Interviewer: The target is a helix-turn-helix protein from Phyllobacteriaceae: MGEIIEAITAALNSGANVITALRDAYGYSIEDLSTTSGLAVSEVEDLEAGNIDPAKLARLTASLGLPEGLGQPEETGMPARLAS

The starting antibody Fv is: VH: EVKLHQSGAELVNPGASVKISCKAPGYTITNSLIEWVKQRPGHGLEWIGEILPGYGSTNYNEKFKDKATFTADTSSNTAYMQLSSLTSDDSAVYYCAKTLFHYWGQGTTVTVSS VL: DIELTQSPSSMYASLGERVTITCKASQDVKINLNWFQQKPGKSPKTLIYHASKLHDGVPSRFSGSGSGQDYSLIISSLEFEDMGIYYCLQIFGDISTFGGGTKLELK

Here is the predicted structure of the unmutated complex.
């Protein structure tokens, strides 16, 4: 678990999308993430496309037992919903 | 060990409002999905809704959308649920939980006098 | 809403007995099903998430199984401290819903 979290964190720090980093680290498909998170496949695809809905990402990371806030946009800088 | 701490018991009059707090000492709640749950004797557990404090994102059970309001103060690391227009049906124990119900608060008993 | 039906609503069991509690969902929840224990006067405590994954600090005598609409919580060898009410919860839908509970009492 620690090695997987370190790999995901390193990928994120290098600018990778959070869903891409998760799929690479776990060997998961989009369908696997959809099943484990309860999100629709289209919602997981939206997250991987860079359309980060903070609540949906929070559900996905919580479902995987990952650290809270992993891959979230900065809380004060640019919350997508509040900035639009 | 994650512990959620809720505000204390409330005895309130019908028609009043109450505000219940929930915080996680030692953990930042900004990115924590906070769940709110109602429990009445004989009625089991009911999900009221959720908030993601750092973004103000909320999702309410339709049954409670005119009863409950979620807010948060990230500077004080505290989530809140306000219950309005209280009736005897609102007398219950209210819980907060986080991380899709992996961790629970101790509960807050609200008693609406009749 | 997705309805969860727990069976039985209450039961008596002896120390050391294998106990099985079931939860049936009104539609497929794709393993997004959790189990909780609640002792009198206490808050719920998470036991199982994703139908079968053991939450940290939960004794290994607890296990979960199931998929689709049919889920089970199993206590392999009942201990005195396991008395209480058990709830299932689905988090698949937009609205999370709880089962009605199963009260487990010492015989």
């Amino acid at each position: 678990m620690g090695e997987i979290i370190e790999a995901i964190t390193a990928a994120l720090n290098s600018g990778a999308n959070v869903i891409t980093a998760l799929r690479d680290a776990y060997g998961y498909s989009i369908e696997d993430l959809s099943t484990t998170s309860g999100l629709a496949v289209s919602e997981v695809e939206d997250l991987e496309a860079g359309n980060i809905d903070p609540a949906k990402l929070a559900r996905l990371t919580a479902s995987l037992g990952l650290p809270e806030g992993l891959g979230q946009p900065e809380e004060t800088g640019m919350p997508a919903r509040l900035a639009s | 060990e994650v512990k959620l701490h809720q505000s204390g018991a409330e005895l309130v009059n019908p028609g009043a409002s109450v505000k219940i707090s929930c915080k996680a000492p030692g953990y930042t709640i900004t990115n924590s999905l906070i769940e709110w749950v109602k429990q009445r004797p004989g009625h089991g557990l009911e999900w009221i809704g959720e908030i993601l404090p750092g973004y103000g994102s909320t999702n309410y059970n339709e049954k409670f959308k005119d009863k409950a309001t979620f807010t948060a103060d990230t500077s004080s690391n505290t989530a809140y649920m306000q219950l309005s227009s209280l009736t005897s049906d609102d007398s219950a124990v209210y819980y907060c939980a986080k991380t899709l119900f992996h961790y629970w608060g101790q509960g807050t008993t609200v008693t609406v006098s009749s | 809403d997705i309805e969860l039906t727990q069976s039985p609503s209450s039961m008596y069991a002896s120390l050391g007995e294998r106990v099985t509690i079931t939860c049936k969902a009104s539609q497929d929840v794709k393993i997004n099903l959790n189990w909780f224990q609640q002792k009198p006067g206490k808050s719920p405590k998470t036991l199982i998430y994703h139908a079968s994954k053991l939450h940290d600090g939960v004794p290994s005598r607890f296990s979960g199984s199931g998929s689709g609409q049919d889920y089970s919580l199993i206590i392999s060898s009942l201990e005195f401290e396991d008395m209480g009410i058990y709830y299932c919860l689905q988090i698949f839908g937009d609205i999370s819903t709880f089962g009605g509970g199963t009260k487990l009492e010492l015989k």

Designer: Every structure and every effect on binding here is computed, not measured.

Interviewer: Numbering sequentially along each chain, take heavy S57E in CDR-H2. The serine has no contacts to judge by, as the starting design has no reliable placement. Would this give me a better predicted binder?

Designer: Yes, and it becomes the incumbent. E57 rests against target P54 and A55 and hydrogen-bonds to the A55 backbone. Its longer reach may help anchor the loop, despite the like charge of target D53 nearby.

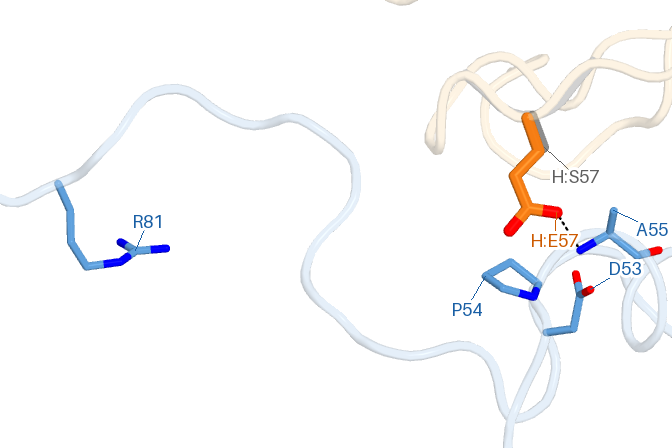
Heavy S57E near target D53, P54 and A55, with the old side chain gray, the new one orange and the target's residues blue. Dashes in these pictures mark polar contacts in a single prediction; some don't hold up in repeat predictions, and the text doesn't count them.

Interviewer: Heavy L100 in CDR-H3 lies against target R59, A62 and S63. What does L100V do to the predicted strength of the complex?

Designer: It weakens it greatly, leaving no dependable pose. Valine is shorter and branches nearer the backbone, so it probably cannot cover this helical surface as leucine does.

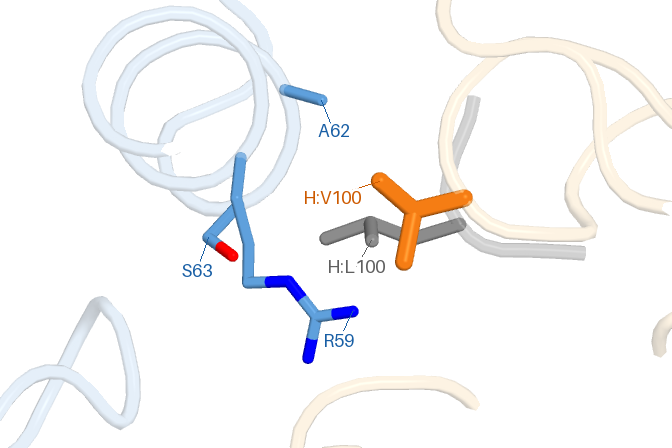
Heavy L100V with target R59, A62 and S63.

Interviewer: Heavy L33 in CDR-H1 contacts target A58 and R59. Is the predicted effect of L33V on affinity positive, negative or null?

Designer: Strongly negative, and the placement becomes uncertain. Both residues are hydrophobic, so leucine's particular shape and reach seem to matter.

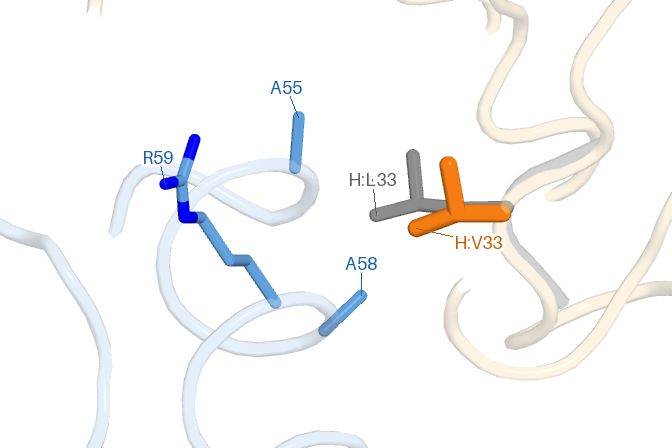
Heavy L33V laid onto the earlier design's pose, near target A55, A58 and R59.

Interviewer: Light F92 in CDR-L3 sits against target G38. With F92R, is the binder predicted to become less sticky?

Designer: No, stickier, so this is the new incumbent. R92 keeps the G38 contact and adds a hydrogen bond to the target S34 backbone, which a phenyl ring cannot offer. That may outweigh two losses: heavy L33's contact with target A58 and heavy T99's hydrogen bond to target E68.

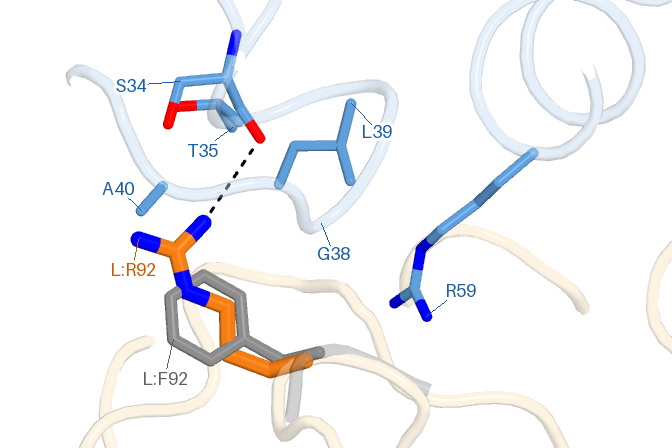
Light F92R near target S34, T35 and G38.

Interviewer: Heavy L33 now leans on target R59 alone. How is modelled binding affected by L33M?

Designer: Negatively, so leucine stays. Methionine contacts target A55 instead of R59. With valine also faring worse, I infer that hydrophobicity alone is not enough here.

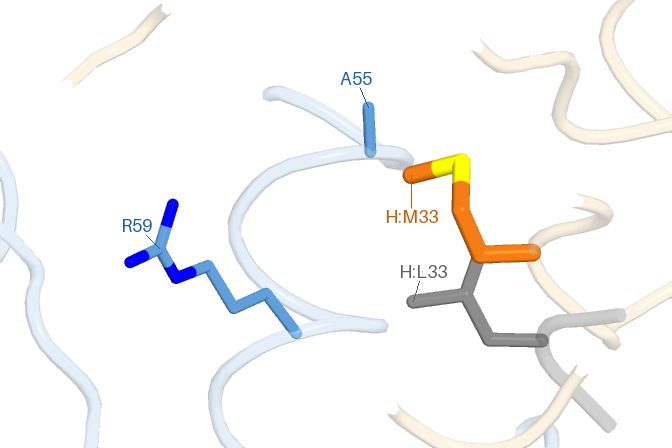
Heavy L33M with target A55 and R59.

Interviewer: This variant pairs heavy T28S with light N32L. T28 only grazes target E68, while N32 in CDR-L1 lies against target G38 and hydrogen-bonds to the T35 and G38 backbone. Should I expect a better binder?

Designer: No, a much worse one, with no settled pose. Leucine cannot make those side-chain hydrogen bonds, which is a plausible cause, but the two changes cannot be separated.

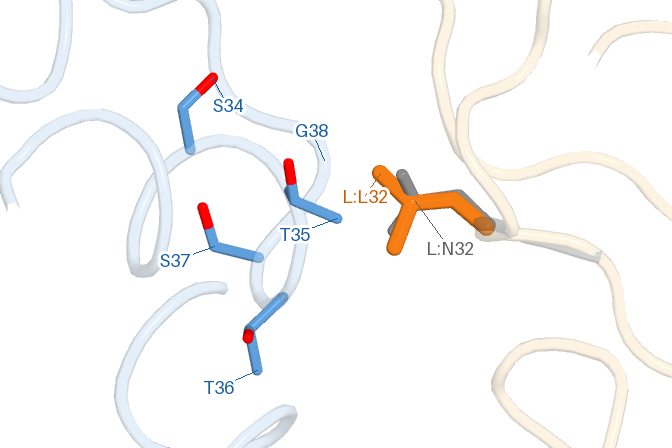
Light N32L laid onto the earlier design's pose, near target T35 and G38.

Interviewer: Heavy Y55 in CDR-H2 touches target P54, Q72 and E75 and hydrogen-bonds to the P73 backbone. What does Y55D do to the computed strength of the complex?

Designer: It weakens it severely, and no convincing placement remains. Aspartate probably lacks the surface and reach to span these residues, and it brings negative charge toward E75.

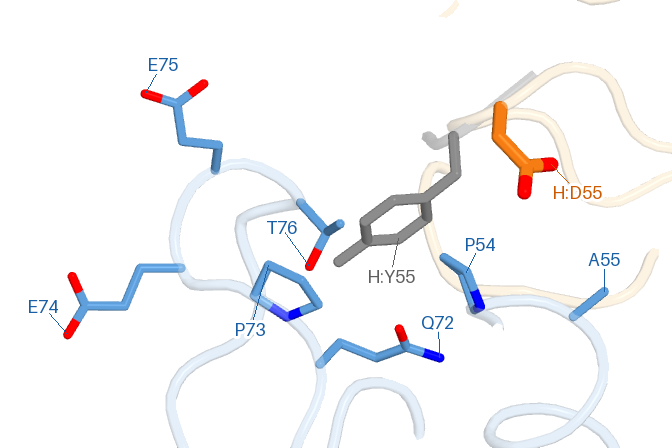
Heavy Y55D near target P54, Q72, P73 and E75.

Interviewer: Heavy L100 currently contacts target A62 and S63. Which way does L100N move predicted affinity?

Designer: Sharply down, with the pose unresolved. Asparagine branches like leucine but is polar. Taken with valine, this suggests the spot needs both leucine's reach and its nonpolar surface.

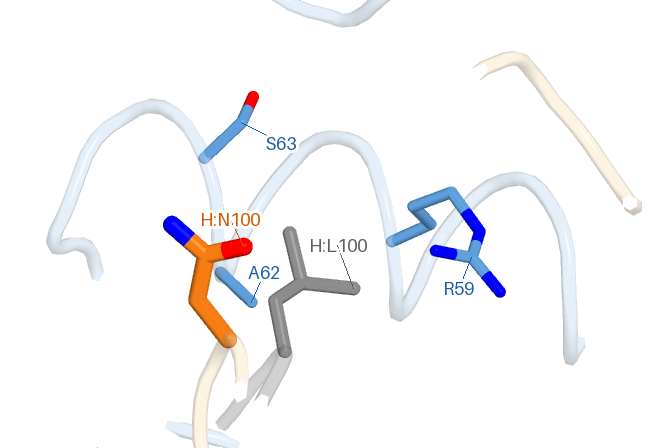
Heavy L100N with target R59, A62 and S63.

Interviewer: Light H50 in CDR-L2 hydrogen-bonds to the target T36 backbone. Does H50T make the modelled binder less sticky?

Designer: Yes, less sticky. Threonine makes no consistent contact, probably being too short to reach that backbone. Heavy L33 picks up target A58 and heavy L100 picks up R59, but the incumbent stands.

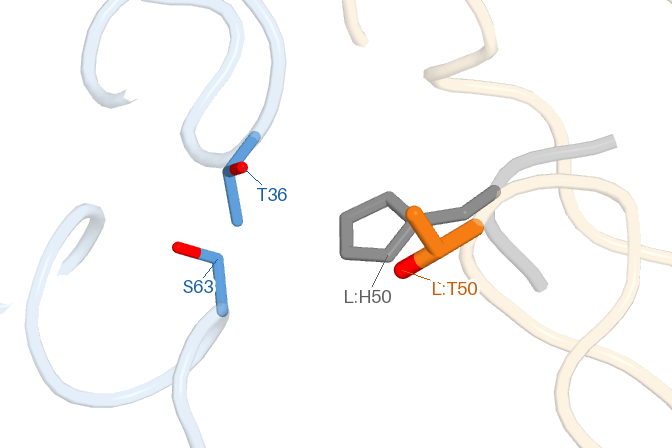
Light H50T with target T36 and S63.

Interviewer: Heavy S32 in CDR-H1 hydrogen-bonds to target E68. How is predicted binding affected by S32Y?

Designer: Very badly, and the binder no longer docks reliably. Tyrosine retains a hydroxyl but holds it much farther out, so it likely loses the bond and crowds the site.

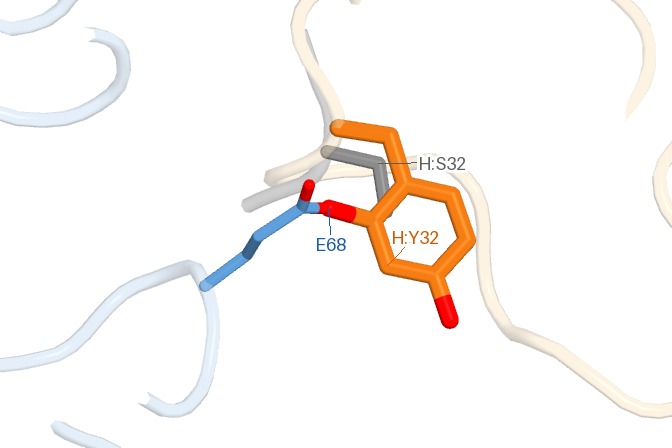
Heavy S32Y with target E68.

Interviewer: Next door, heavy N31 rests on target E68 and G69. Would ordering N31Y give me a better predicted binder?

Designer: Yes, and it takes over as incumbent. Y31 keeps both contacts and extends to target Q72, so the ring seems to have room to cover more of this loop. Heavy L33 also regains target A58, and light H50 meets target S63.

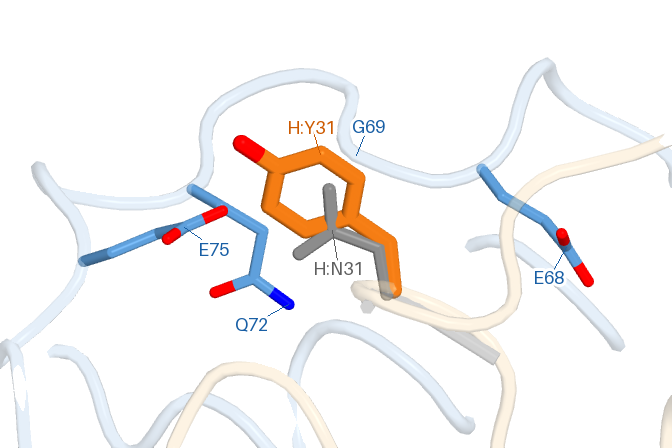
Heavy N31Y near target E68, G69 and Q72.

Interviewer: Now heavy E57M with heavy L100D. E57 touches target A55 and bonds to its backbone, close to D53, while L100 covers target A62 and S63. What happens to the predicted strength of the complex?

Designer: It falls a long way. M57 lies against P54 and A55 without the hydrogen bond, and D100 only brushes R59, A62 and S63. Earlier variants make me suspect the loss of leucine, though neither change is isolated.

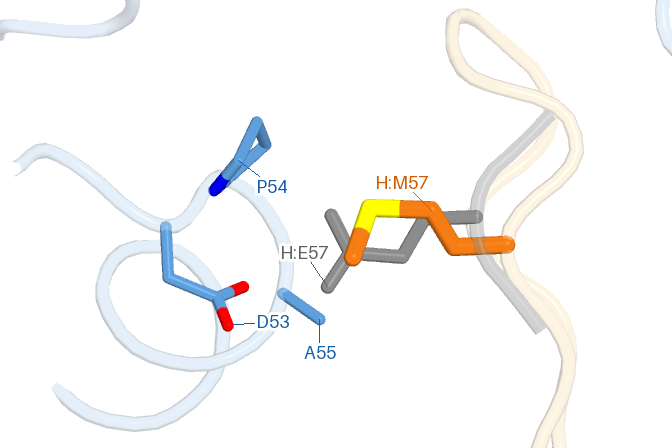
Heavy E57M with target D53, P54 and A55.

Interviewer: Another variant combines heavy Y31S and heavy L100H. Y31 spans target E68, G69 and Q72, and L100 still meets A62 and S63. Is the computed effect on affinity positive, negative or null?

Designer: Heavily negative, with no trustworthy pose. Serine gives up the ring's broad surface, and histidine puts a polar ring in leucine's place. Either or both could be responsible.

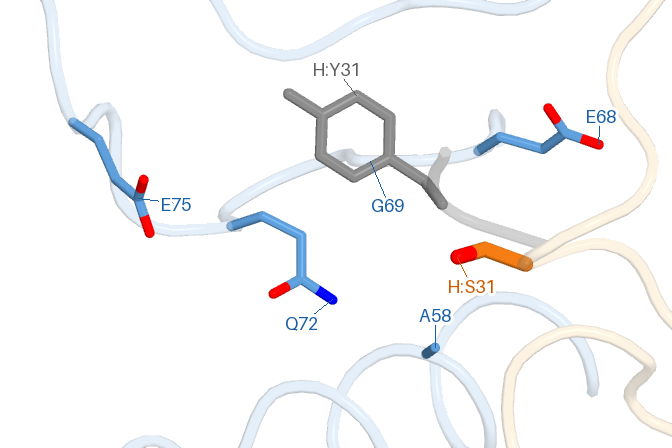
Heavy Y31S near target E68, G69 and Q72.

Interviewer: Light N32 still hydrogen-bonds to the target T35 and G38 backbone. With N32Y alone, is the binder expected to become less sticky?

Designer: Yes, far less, and its placement is unclear. A compact amide can bridge nearby backbone groups, whereas tyrosine is probably too bulky and cannot reproduce that geometry. This also fits the leucine variant.

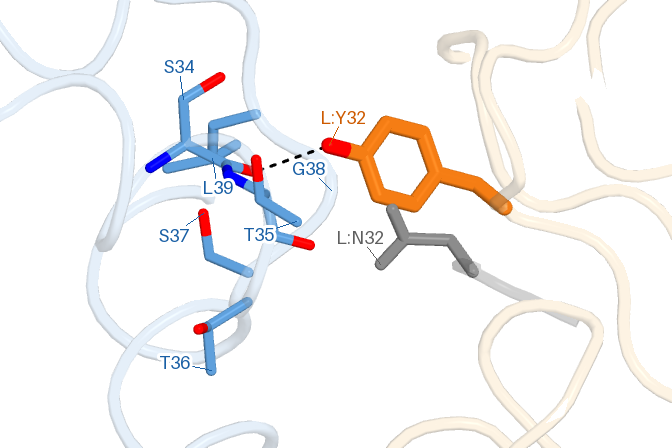
Light N32Y near target T35, S37 and G38.

Interviewer: Take heavy T30A with light K30S. T30 has no lasting contact, and K30 just skims target T35. How is modelled binding affected?

Designer: Positively, and both changes enter the incumbent. A30 meets target P79, while S30 still only skims T35. Heavy T28 gains target P79 and L82, and heavy Y55 gains M78, though heavy Y31, L33 and L52 lose Q72, A58 and A55 respectively. Closer contact with the target's tail may help, but neither change can take the credit alone.

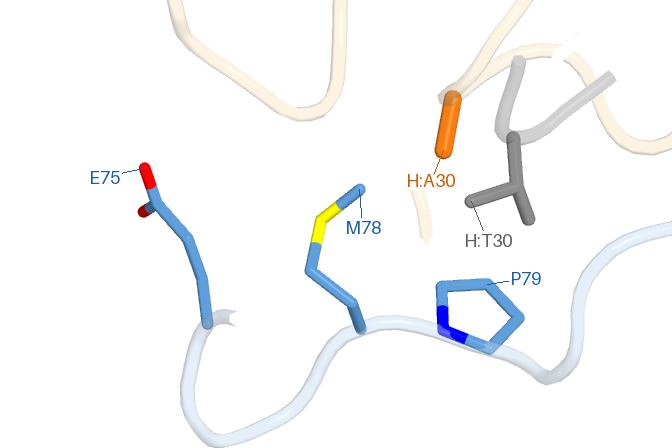
Heavy T30A near target E75, M78 and P79.

Interviewer: Consider heavy T28N with heavy E57K. T28 now touches target P79 and L82. E57 sits near target D53, contacts P54 and A55, and bonds to the A55 backbone. Would I get a better predicted binder?

Designer: Yes, and both are carried forward. K57 keeps touching A55 and forms a salt bridge with D53, while N28 merely grazes target E68. Heavy Y31 regains target Q72, and light G93 makes a backbone-to-backbone hydrogen bond with target G38, but heavy A30 and Y31 lose their links to P79. Turning repulsion into attraction is a plausible explanation, although the lysine is not tested alone.

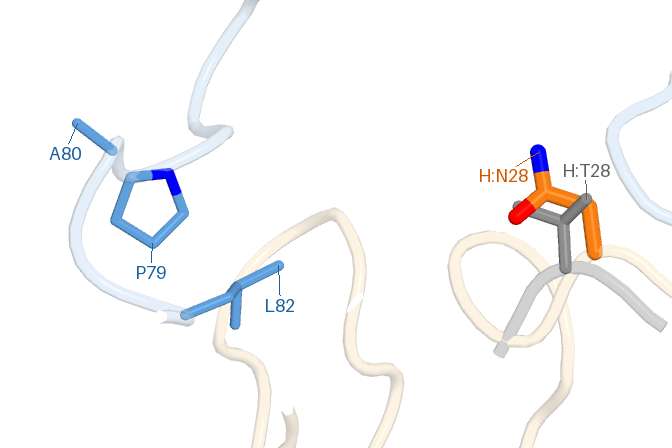
Heavy T28N near target P79, A80 and L82.

Interviewer: Heavy G54 in CDR-H2 has only a glancing contact with target M78. What does G54S do to the predicted strength of the complex?

Designer: It weakens it, so glycine stays. S54 only brushes target E75 and M78, and heavy Y55 loses M78, although heavy L33 regains target A58 and heavy T99 its bond to E68. The contacts give no clear explanation, but the loop may need glycine's backbone freedom.

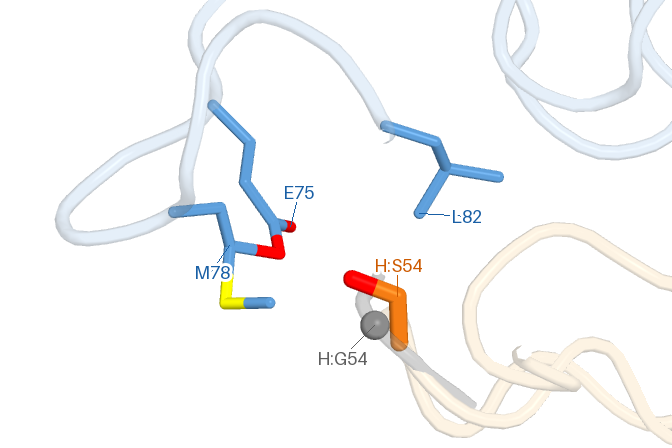
Heavy G54S near target E75, M78 and L82.

Interviewer: What about heavy L33A with heavy Y55R? L33 contacts target R59, and Y55 covers target P54, Q72, P73 and M78, bonding to the P73 backbone. Which way does predicted affinity move?

Designer: Steeply down, and no credible pose emerges. Alanine probably falls short of R59, and flexible, charged arginine may replace a flat aromatic ring poorly. Their shares are unknown, though both positions suffer when changed singly.

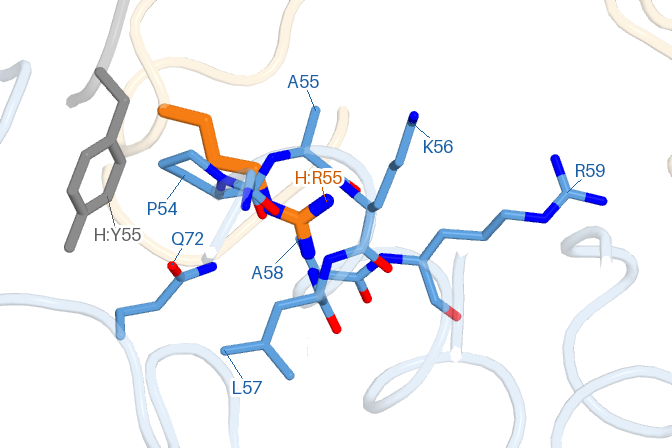
Heavy Y55R laid onto the earlier design's pose, near target P54, A55 and Q72.

Interviewer: Which design comes out best overall?

Designer: The one carrying heavy T28N, T30A, N31Y and S57K with light K30S and F92R. It has a confidently modelled interface and is predicted to bind far better than the start: VH: EVKLHQSGAELVNPGASVKISCKAPGYNIAYSLIEWVKQRPGHGLEWIGEILPGYGKTNYNEKFKDKATFTADTSSNTAYMQLSSLTSDDSAVYYCAKTLFHYWGQGTTVTVSS VL: DIELTQSPSSMYASLGERVTITCKASQDVSINLNWFQQKPGKSPKTLIYHASKLHDGVPSRFSGSGSGQDYSLIISSLEFEDMGIYYCLQIRGDISTFGGGTKLELK

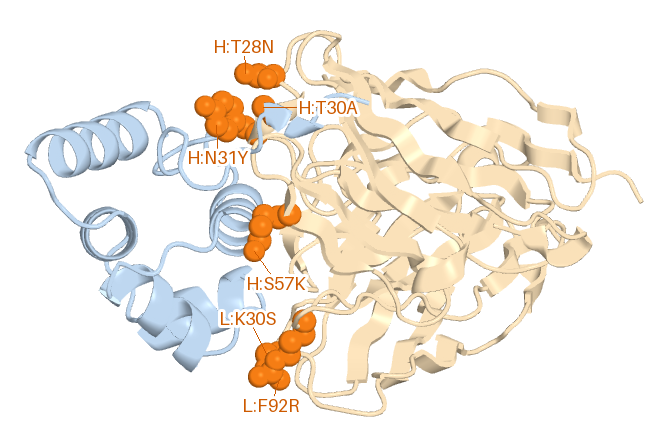
The whole final complex, with the target pale blue, the binder pale orange and the side chains that differ from the start as orange spheres.

Interviewer: So what does this target want from a binder?

Designer: The predictions favor leucines at heavy 33 and 100 against the helix bearing target R59, A62 and S63, with heavy L52 on P54 and A58. They favor tyrosines at heavy 31 and 55 across the target's E68 to P73 loop. Target E68 takes a hydrogen bond from small heavy S32 and a salt bridge from heavy K98. Target D53 pairs with heavy K57, though that evidence comes from a double change.

On the light chain, they favor polar groups that reach the target backbone: N32 for T35 and G38, and H50 for T36. Arginine is preferred to phenylalanine at light 92, beside target G38, while the backbones of light I91 and G93 hydrogen-bond to target R59.

They argue against reshaping either key leucine or making heavy 100 polar, removing the heavy Y55 ring, shortening light H50, or adding bulk at heavy S32, heavy G54 or light N32.